# Side-chain replacements in a minibinder against a prevent-host-death protein

A tryptophan in the target's extended C-terminal tail lay against the sheet of an 87-residue minibinder, meeting side chains from neighbouring strands. The target was a prevent-host-death family protein from Micrococcales. All structures and changes in binding described here were computed, and none was checked by experiment.

Target sequence: MLPAPASPRRDRAQSVQSSELSRNPSRVFAAAERSPVDVTRRDGEDLVLMSKREADARDALLGIAVELIAVATDDRGTLAERMADRFPWMLALGAADRETCARELLDSARASSATRQPHLAVATLTAWRETASALAAGLEGGIVDWFDEPTAVGRP

Starting binder: GNVPNLYIKEGETFKHFKSNISWEEALDEIIERNKDKDMLVYKGKFGDKYIERIENEDGLTFILYFEDDNPDEFLELLKEKVKELRQ

Folding the sequences together gives this model.
């Protein structure tokens, strides 16, 4: 009978012993580039090996969560208004988009936390912040100098 | 070449799609989303950068700007890809 695993950890994809890292470093590094790898050691605390991209995304999710705590502890106004206090670039969005953005940020942060996959929340924040920046720069407004004649391109 | 930012508008929603996307990836996305739809391509300037707006008959719109590249080249590549797919 195989021994039962001690306890699954939500933040681990796979586990190796430190001797495997010494014997097969390129294989372990390749695995770590795909998802975090737990490294067990005979004489020390378990370690985790992950890409810089993964570590940065986790830090970004924590930053989002901190701002959402501030939103949750504020009891004035609508969700969108409270979110805009913490993410003031949202003020460049139209009113309907501010509501959508607030809901998507909250939902994506919840999903990222529950799955321990920060990339959805980070991607959602990035997309809306870039949208707000473009609108503030006038991309949809009269600042664009459109030339006179469009070109027709037939259907693919 | 690369496009610094690509934006997509559907209905009332204008949203950033992707940054630093290659011309090939941008063309593929535009082609995929505009299957069986005629397009109009508007060219213009946004500050000192050339900009293109590609709008299909249903109103789905792509907006992209170019750093130092000539947007006519991008438009010609779009036309070429459409011709290849129609054979």

The binder's third strand paired with the target's tail on either side of that tryptophan, Trp146, while its first two strands met a helical region. Below, residues numbered 97 and higher belong to the target, and the rest to the binder. Each design was made from the best one so far, called the parent.

## F14L and H16N

In strand 2, Phe14 touched Thr131, Leu135, Leu139 and Glu140, while His16 met Ala127 and Glu130 and made a backbone hydrogen bond to Thr131. The design was predicted to bind far better and became the parent.

Leu14 kept only Thr131 and Leu135, Asn16 preserved the histidine's contacts, and Thr13 reached Asp97. Smaller side chains may have let the strand settle against the helices, though neither replacement was tested alone.

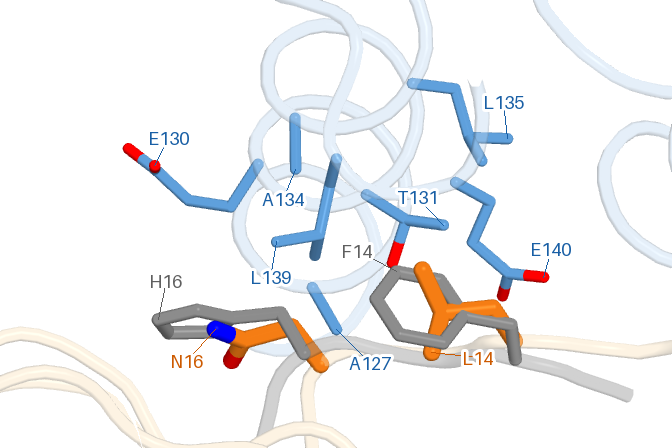
F14L and H16N near target Ala127, Glu130, Thr131 and Leu135, with old side chains gray, new ones orange and target residues blue. Dashes in these pictures mark polar contacts in a single prediction; only those that persist from model to model count as bonds in the text.

## K45F and F46D

In strand 3, Lys45 paired its backbone with Asp145 and touched Phe147, and Phe46 covered Ala137, Leu139, Ile143 and Val144. This design scored below the parent.

Phe45 retained the lysine's contacts, but Asp46 reached only Val144. A carboxylate probably suited this hydrophobic patch poorly.

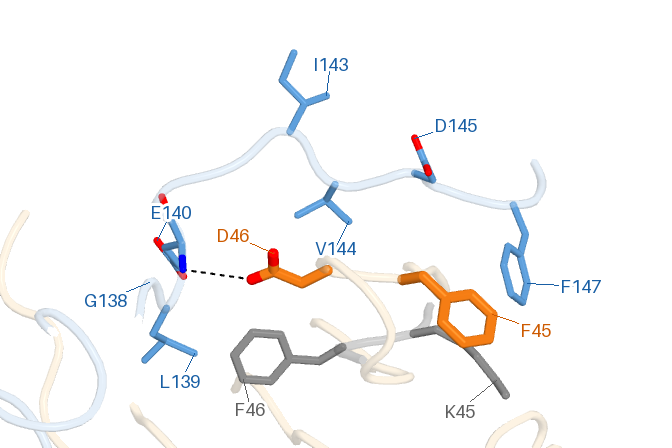
K45F and F46D near target Leu139, Ile143, Val144 and Phe147.

## N34S and F46A

Asn34 in helix 1 grazed Pro156, and Phe46 filled the hydrophobic patch. Predicted binding was far worse with these replacements.

Ser34 still grazed Pro156, whereas Ala46 scarcely reached Ile143 and Val144. The missing ring was the likelier cause.

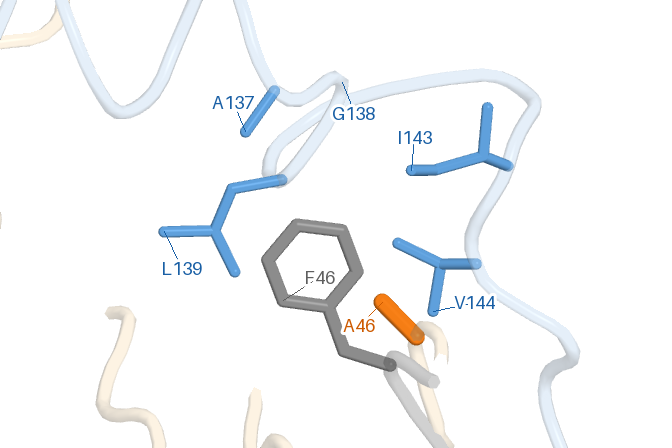
F46A near target Ala137, Leu139, Ile143 and Val144.

## G44K and R86Y

Gly44 in strand 3 lightly contacted Asp145, Trp146 and Phe147, and Arg86 in helix 2 hydrogen-bonded to the Arg155 backbone. The pair scored far below the parent.

The complex could not be modelled reliably. Lysine may have crowded the tail, or the arginine's bond may have been missed.

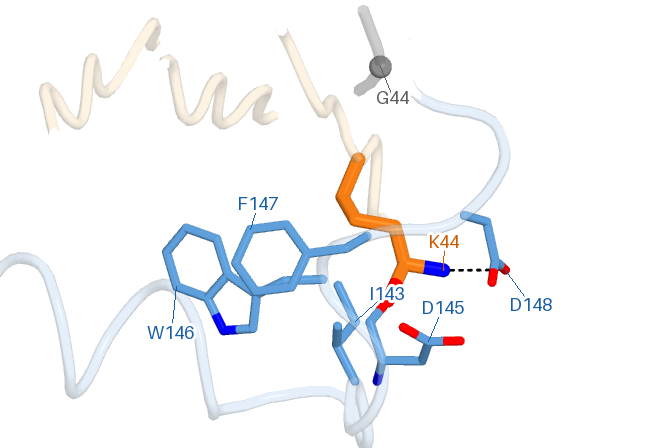
G44K near target Asp145, Trp146 and Phe147.

## G44A and R53I

Gly44, beside the tail, gained a methyl group, and isoleucine replaced Arg53, which rested on Trp146 from strand 4. The result was predicted to bind far worse.

No dependable binding arrangement emerged. Even alanine might have been too large at position 44, but R53I could equally have been responsible.

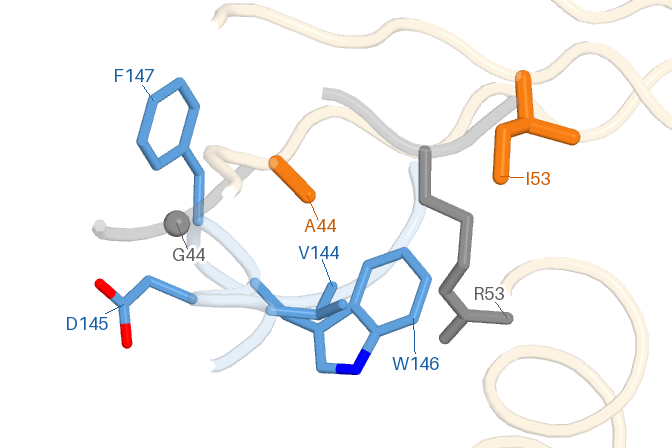
G44A and R53I near target Val144, Asp145, Trp146 and Phe147.

## D36S and Y42P

The backbone of loop residue Asp36 bonded to Arg155 and Pro156, while Tyr42 in strand 3 lay against Trp146 and Pro150. This design fell far below the parent.

Its placement was uncertain. Proline lacks both an aromatic ring and a backbone NH, so it plausibly disrupted the packing and the strand itself.

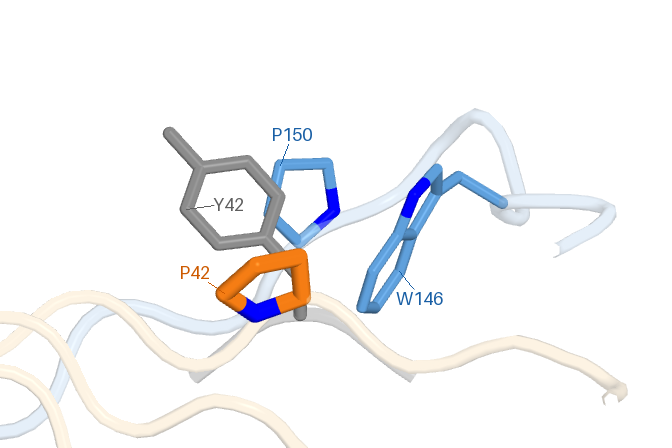
Y42P near target Trp146 and Pro150.

## K9R and F46V

Lys9 in strand 1 formed a salt bridge with Glu140, and Phe46 spanned the patch from Ala137 to Val144. Binding was predicted to be worse.

Arg9 kept the bridge, while Val46 held Ile143 and Val144 but lost Ala137 and Leu139. Valine was probably too short, even though Ile51 now reached Leu139 and Ile63 reached Glu140.

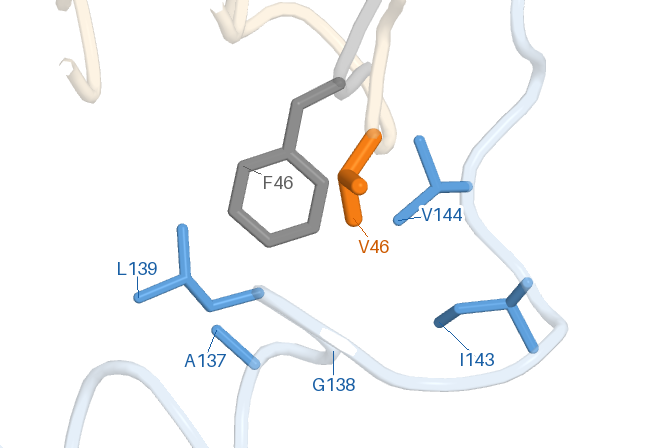
F46V near target Ala137, Leu139, Ile143 and Val144.

## K15R and L40A

Lys15 in strand 2 bridged to Glu104 and leaned on Trp128, and Leu40 in strand 3 touched Ala152. Together the replacements scored far below the parent.

Arg15 kept both partners, but Ala40 only brushed Thr151. Elsewhere Asn16 lost Glu130, while Leu14 gained Glu140 and Val82 gained Gly154. Reduced packing against the tail was one plausible cause.

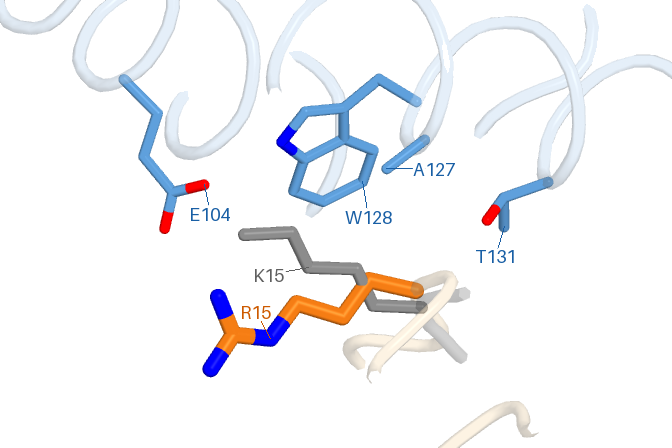
K15R near target Glu104 and Trp128.

## Y7F and Y65M

Tyr7 in strand 1 touched Ala134 and Leu139, whereas Tyr65 in strand 5 had no consistent target contact. The design scored above the parent, and both replacements were carried forward.

Phe7 kept Ala134, and Met65 just reached Leu139. These contacts did not explain the gain, although shedding hydroxyl groups near a nonpolar surface may have helped.

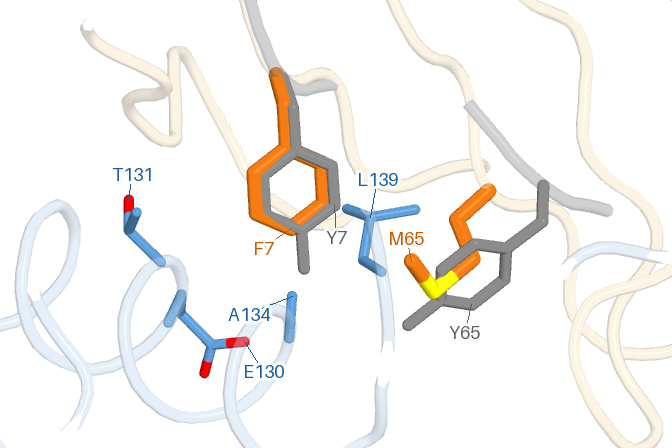
Y7F and Y65M near target Ala134 and Leu139.

## K9A and R53V

In the new parent, Lys9 and Arg53 both formed salt bridges with Glu140, and Arg53 also lay on Trp146. Replacing them was predicted to make binding far worse.

The binder had no trustworthy position. Removing both positive charges probably left Glu140 without a partner.

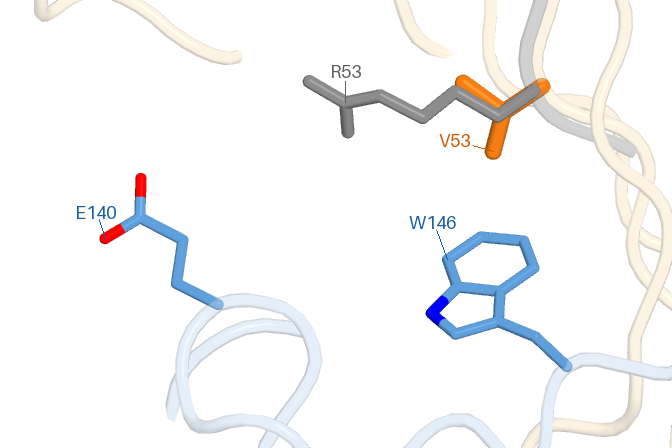
R53V near target Glu140 and Trp146.

## Y42L and L75F

Tyr42 contacted Trp146 and Pro150, and Leu75 in helix 2 met Thr151. This combination came in below the parent.

Leu42 kept the same partners and Phe75 added Val153, so the contacts left the decline unexplained. A flat ring may have fitted tryptophan and proline better than leucine did.

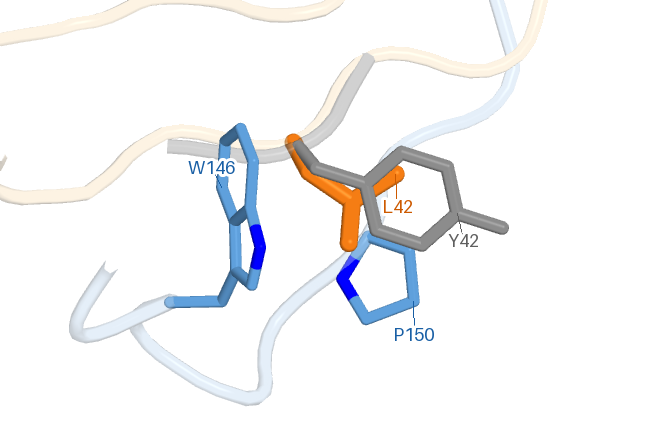
Y42L near target Trp146 and Pro150.

## L14G and V82F

Leu14 sat on Thr131 and Leu135, and Val82 in helix 2 on Val153 and Pro156. The design was predicted to bind far worse.

No reliable complex was obtained. Glycine may have stripped away packing and loosened strand 2, while phenylalanine may have crowded the tail's end.

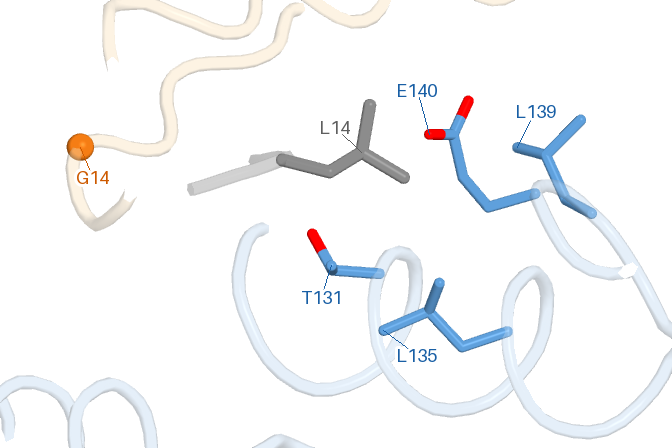
L14G, overlaid on the parent's pose, near target Thr131 and Leu135.

## N16I and E57D

Asn16 touched Ala127 and Glu130 and bonded to Thr131, while loop residue Glu57 formed a salt bridge with Arg155. These replacements scored far below the parent.

Ile16 kept the backbone bond but lost Glu130, Asp57 made no lasting contact, and Leu14 traded Thr131 for Leu139. Aspartate was probably too short for the bridge, though the changes along strand 2 could also have mattered.

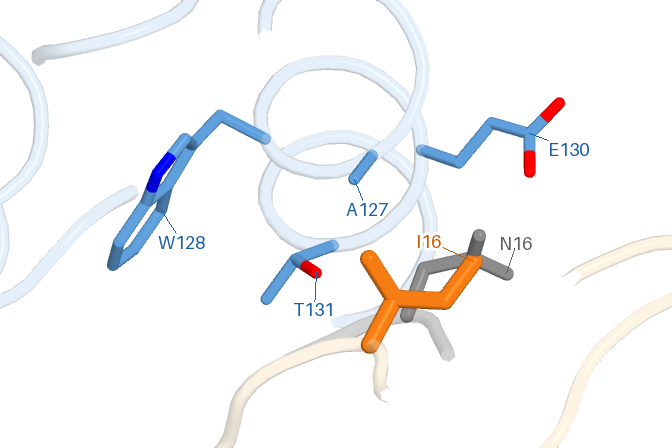
N16I near target Ala127, Glu130 and Thr131.

## F7G and L40D

Phe7 rested on Ala134, and Leu40 on Pro150 and Ala152. Far worse binding was predicted for this pair.

The modelled interface was too uncertain to read. Both replacements removed hydrophobic side chains facing nonpolar target residues, which likely contributed.

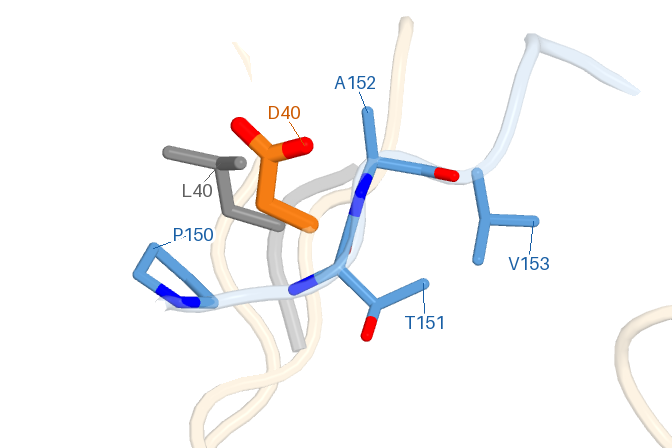
L40D, overlaid on the parent's pose, near target Pro150 and Ala152.

## G44V and R53K

Gly44 skimmed the tail around Trp146, and Arg53 engaged both Trp146 and Glu140. The design scored far below the parent.

It could not be placed with confidence. Lysine preserved the charge, suggesting that valine's bulk or the loss of arginine's flat guanidinium group was the problem.

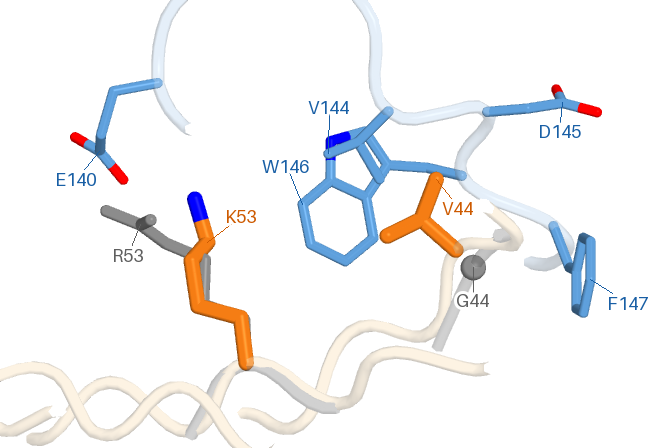
G44V and R53K, overlaid on the parent's pose, near target Glu140 and Trp146.

## D36M and K43Y

Asp36 bonded through its backbone to Arg155 and Pro156, as Lys43 in strand 3 did to Phe147. Predicted binding was about unchanged, and the parent was retained.

Tyr43 kept its bond and also leaned on Phe147, while Met36 merely grazed Arg155. Ile31 and Met39 lost Pro156, but Asp38 gained packing against Arg155 and Leu78 against Val153. Gains and losses may have cancelled.

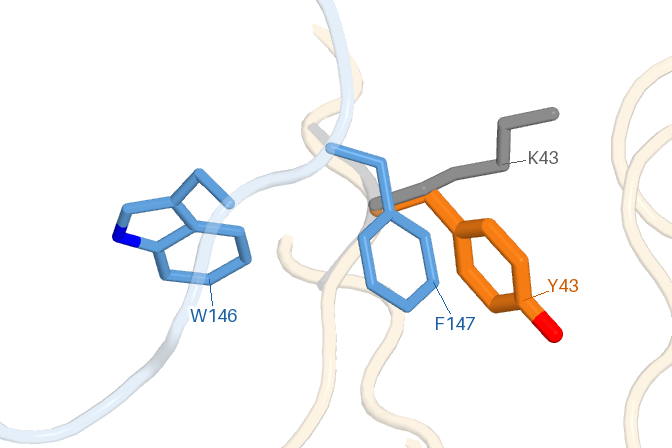
K43Y near target Trp146 and Phe147.

## F7L and I51M

Phe7 touched Ala134, and Ile51 in strand 4 supported Trp146. This design was predicted to bind far worse.

Its position on the target remained unresolved. Both replacements were hydrophobic, so shape probably mattered at one or both sites.

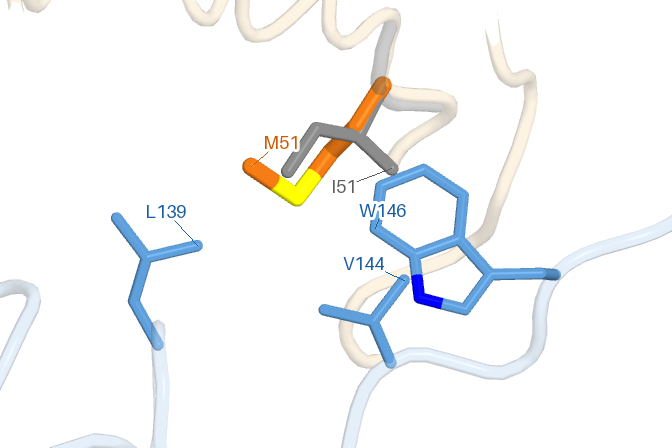
I51M, overlaid on the parent's pose, near target Leu139, Val144 and Trp146.

## The design with Y7F, F14L, H16N and Y65M

The best design carried these four replacements. It was predicted to bind far better than the start, with a confidently modelled interface.

Final binder: GNVPNLFIKEGETLKNFKSNISWEEALDEIIERNKDKDMLVYKGKFGDKYIERIENEDGLTFILMFEDDNPDEFLELLKEKVKELRQ

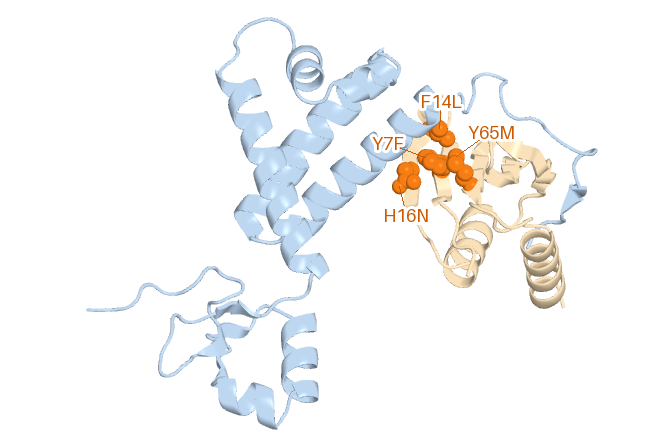
The whole final complex, with the target pale blue, the binder pale orange, and Y7F, F14L, H16N and Y65M as orange spheres.

## What the target wanted from a binder

The predictions favored an intact third strand, pairing with the target's tail through the backbones of Met39, Val41, Lys43 and Lys45. Around it they favored hydrophobic packing from Leu40 and Ile51, an aromatic Tyr42 against Trp146, and a large Phe46 over the Leu139 patch. Against the helical region they preferred Phe7 with the compact Leu14 and Asn16. They also favored complementary charges: Lys9 and Arg53 for Glu140, Lys15 for Glu104, and Asp38 and Glu57 for Arg155.

Because replacements came in pairs, each single-position preference remained an inference. With that caution, the predictions argued against proline in strand 3, any side chain at position 44, small or acidic residues at 40 and 46, glycine at 7 or 14, and replacing Arg53 or shortening Glu57.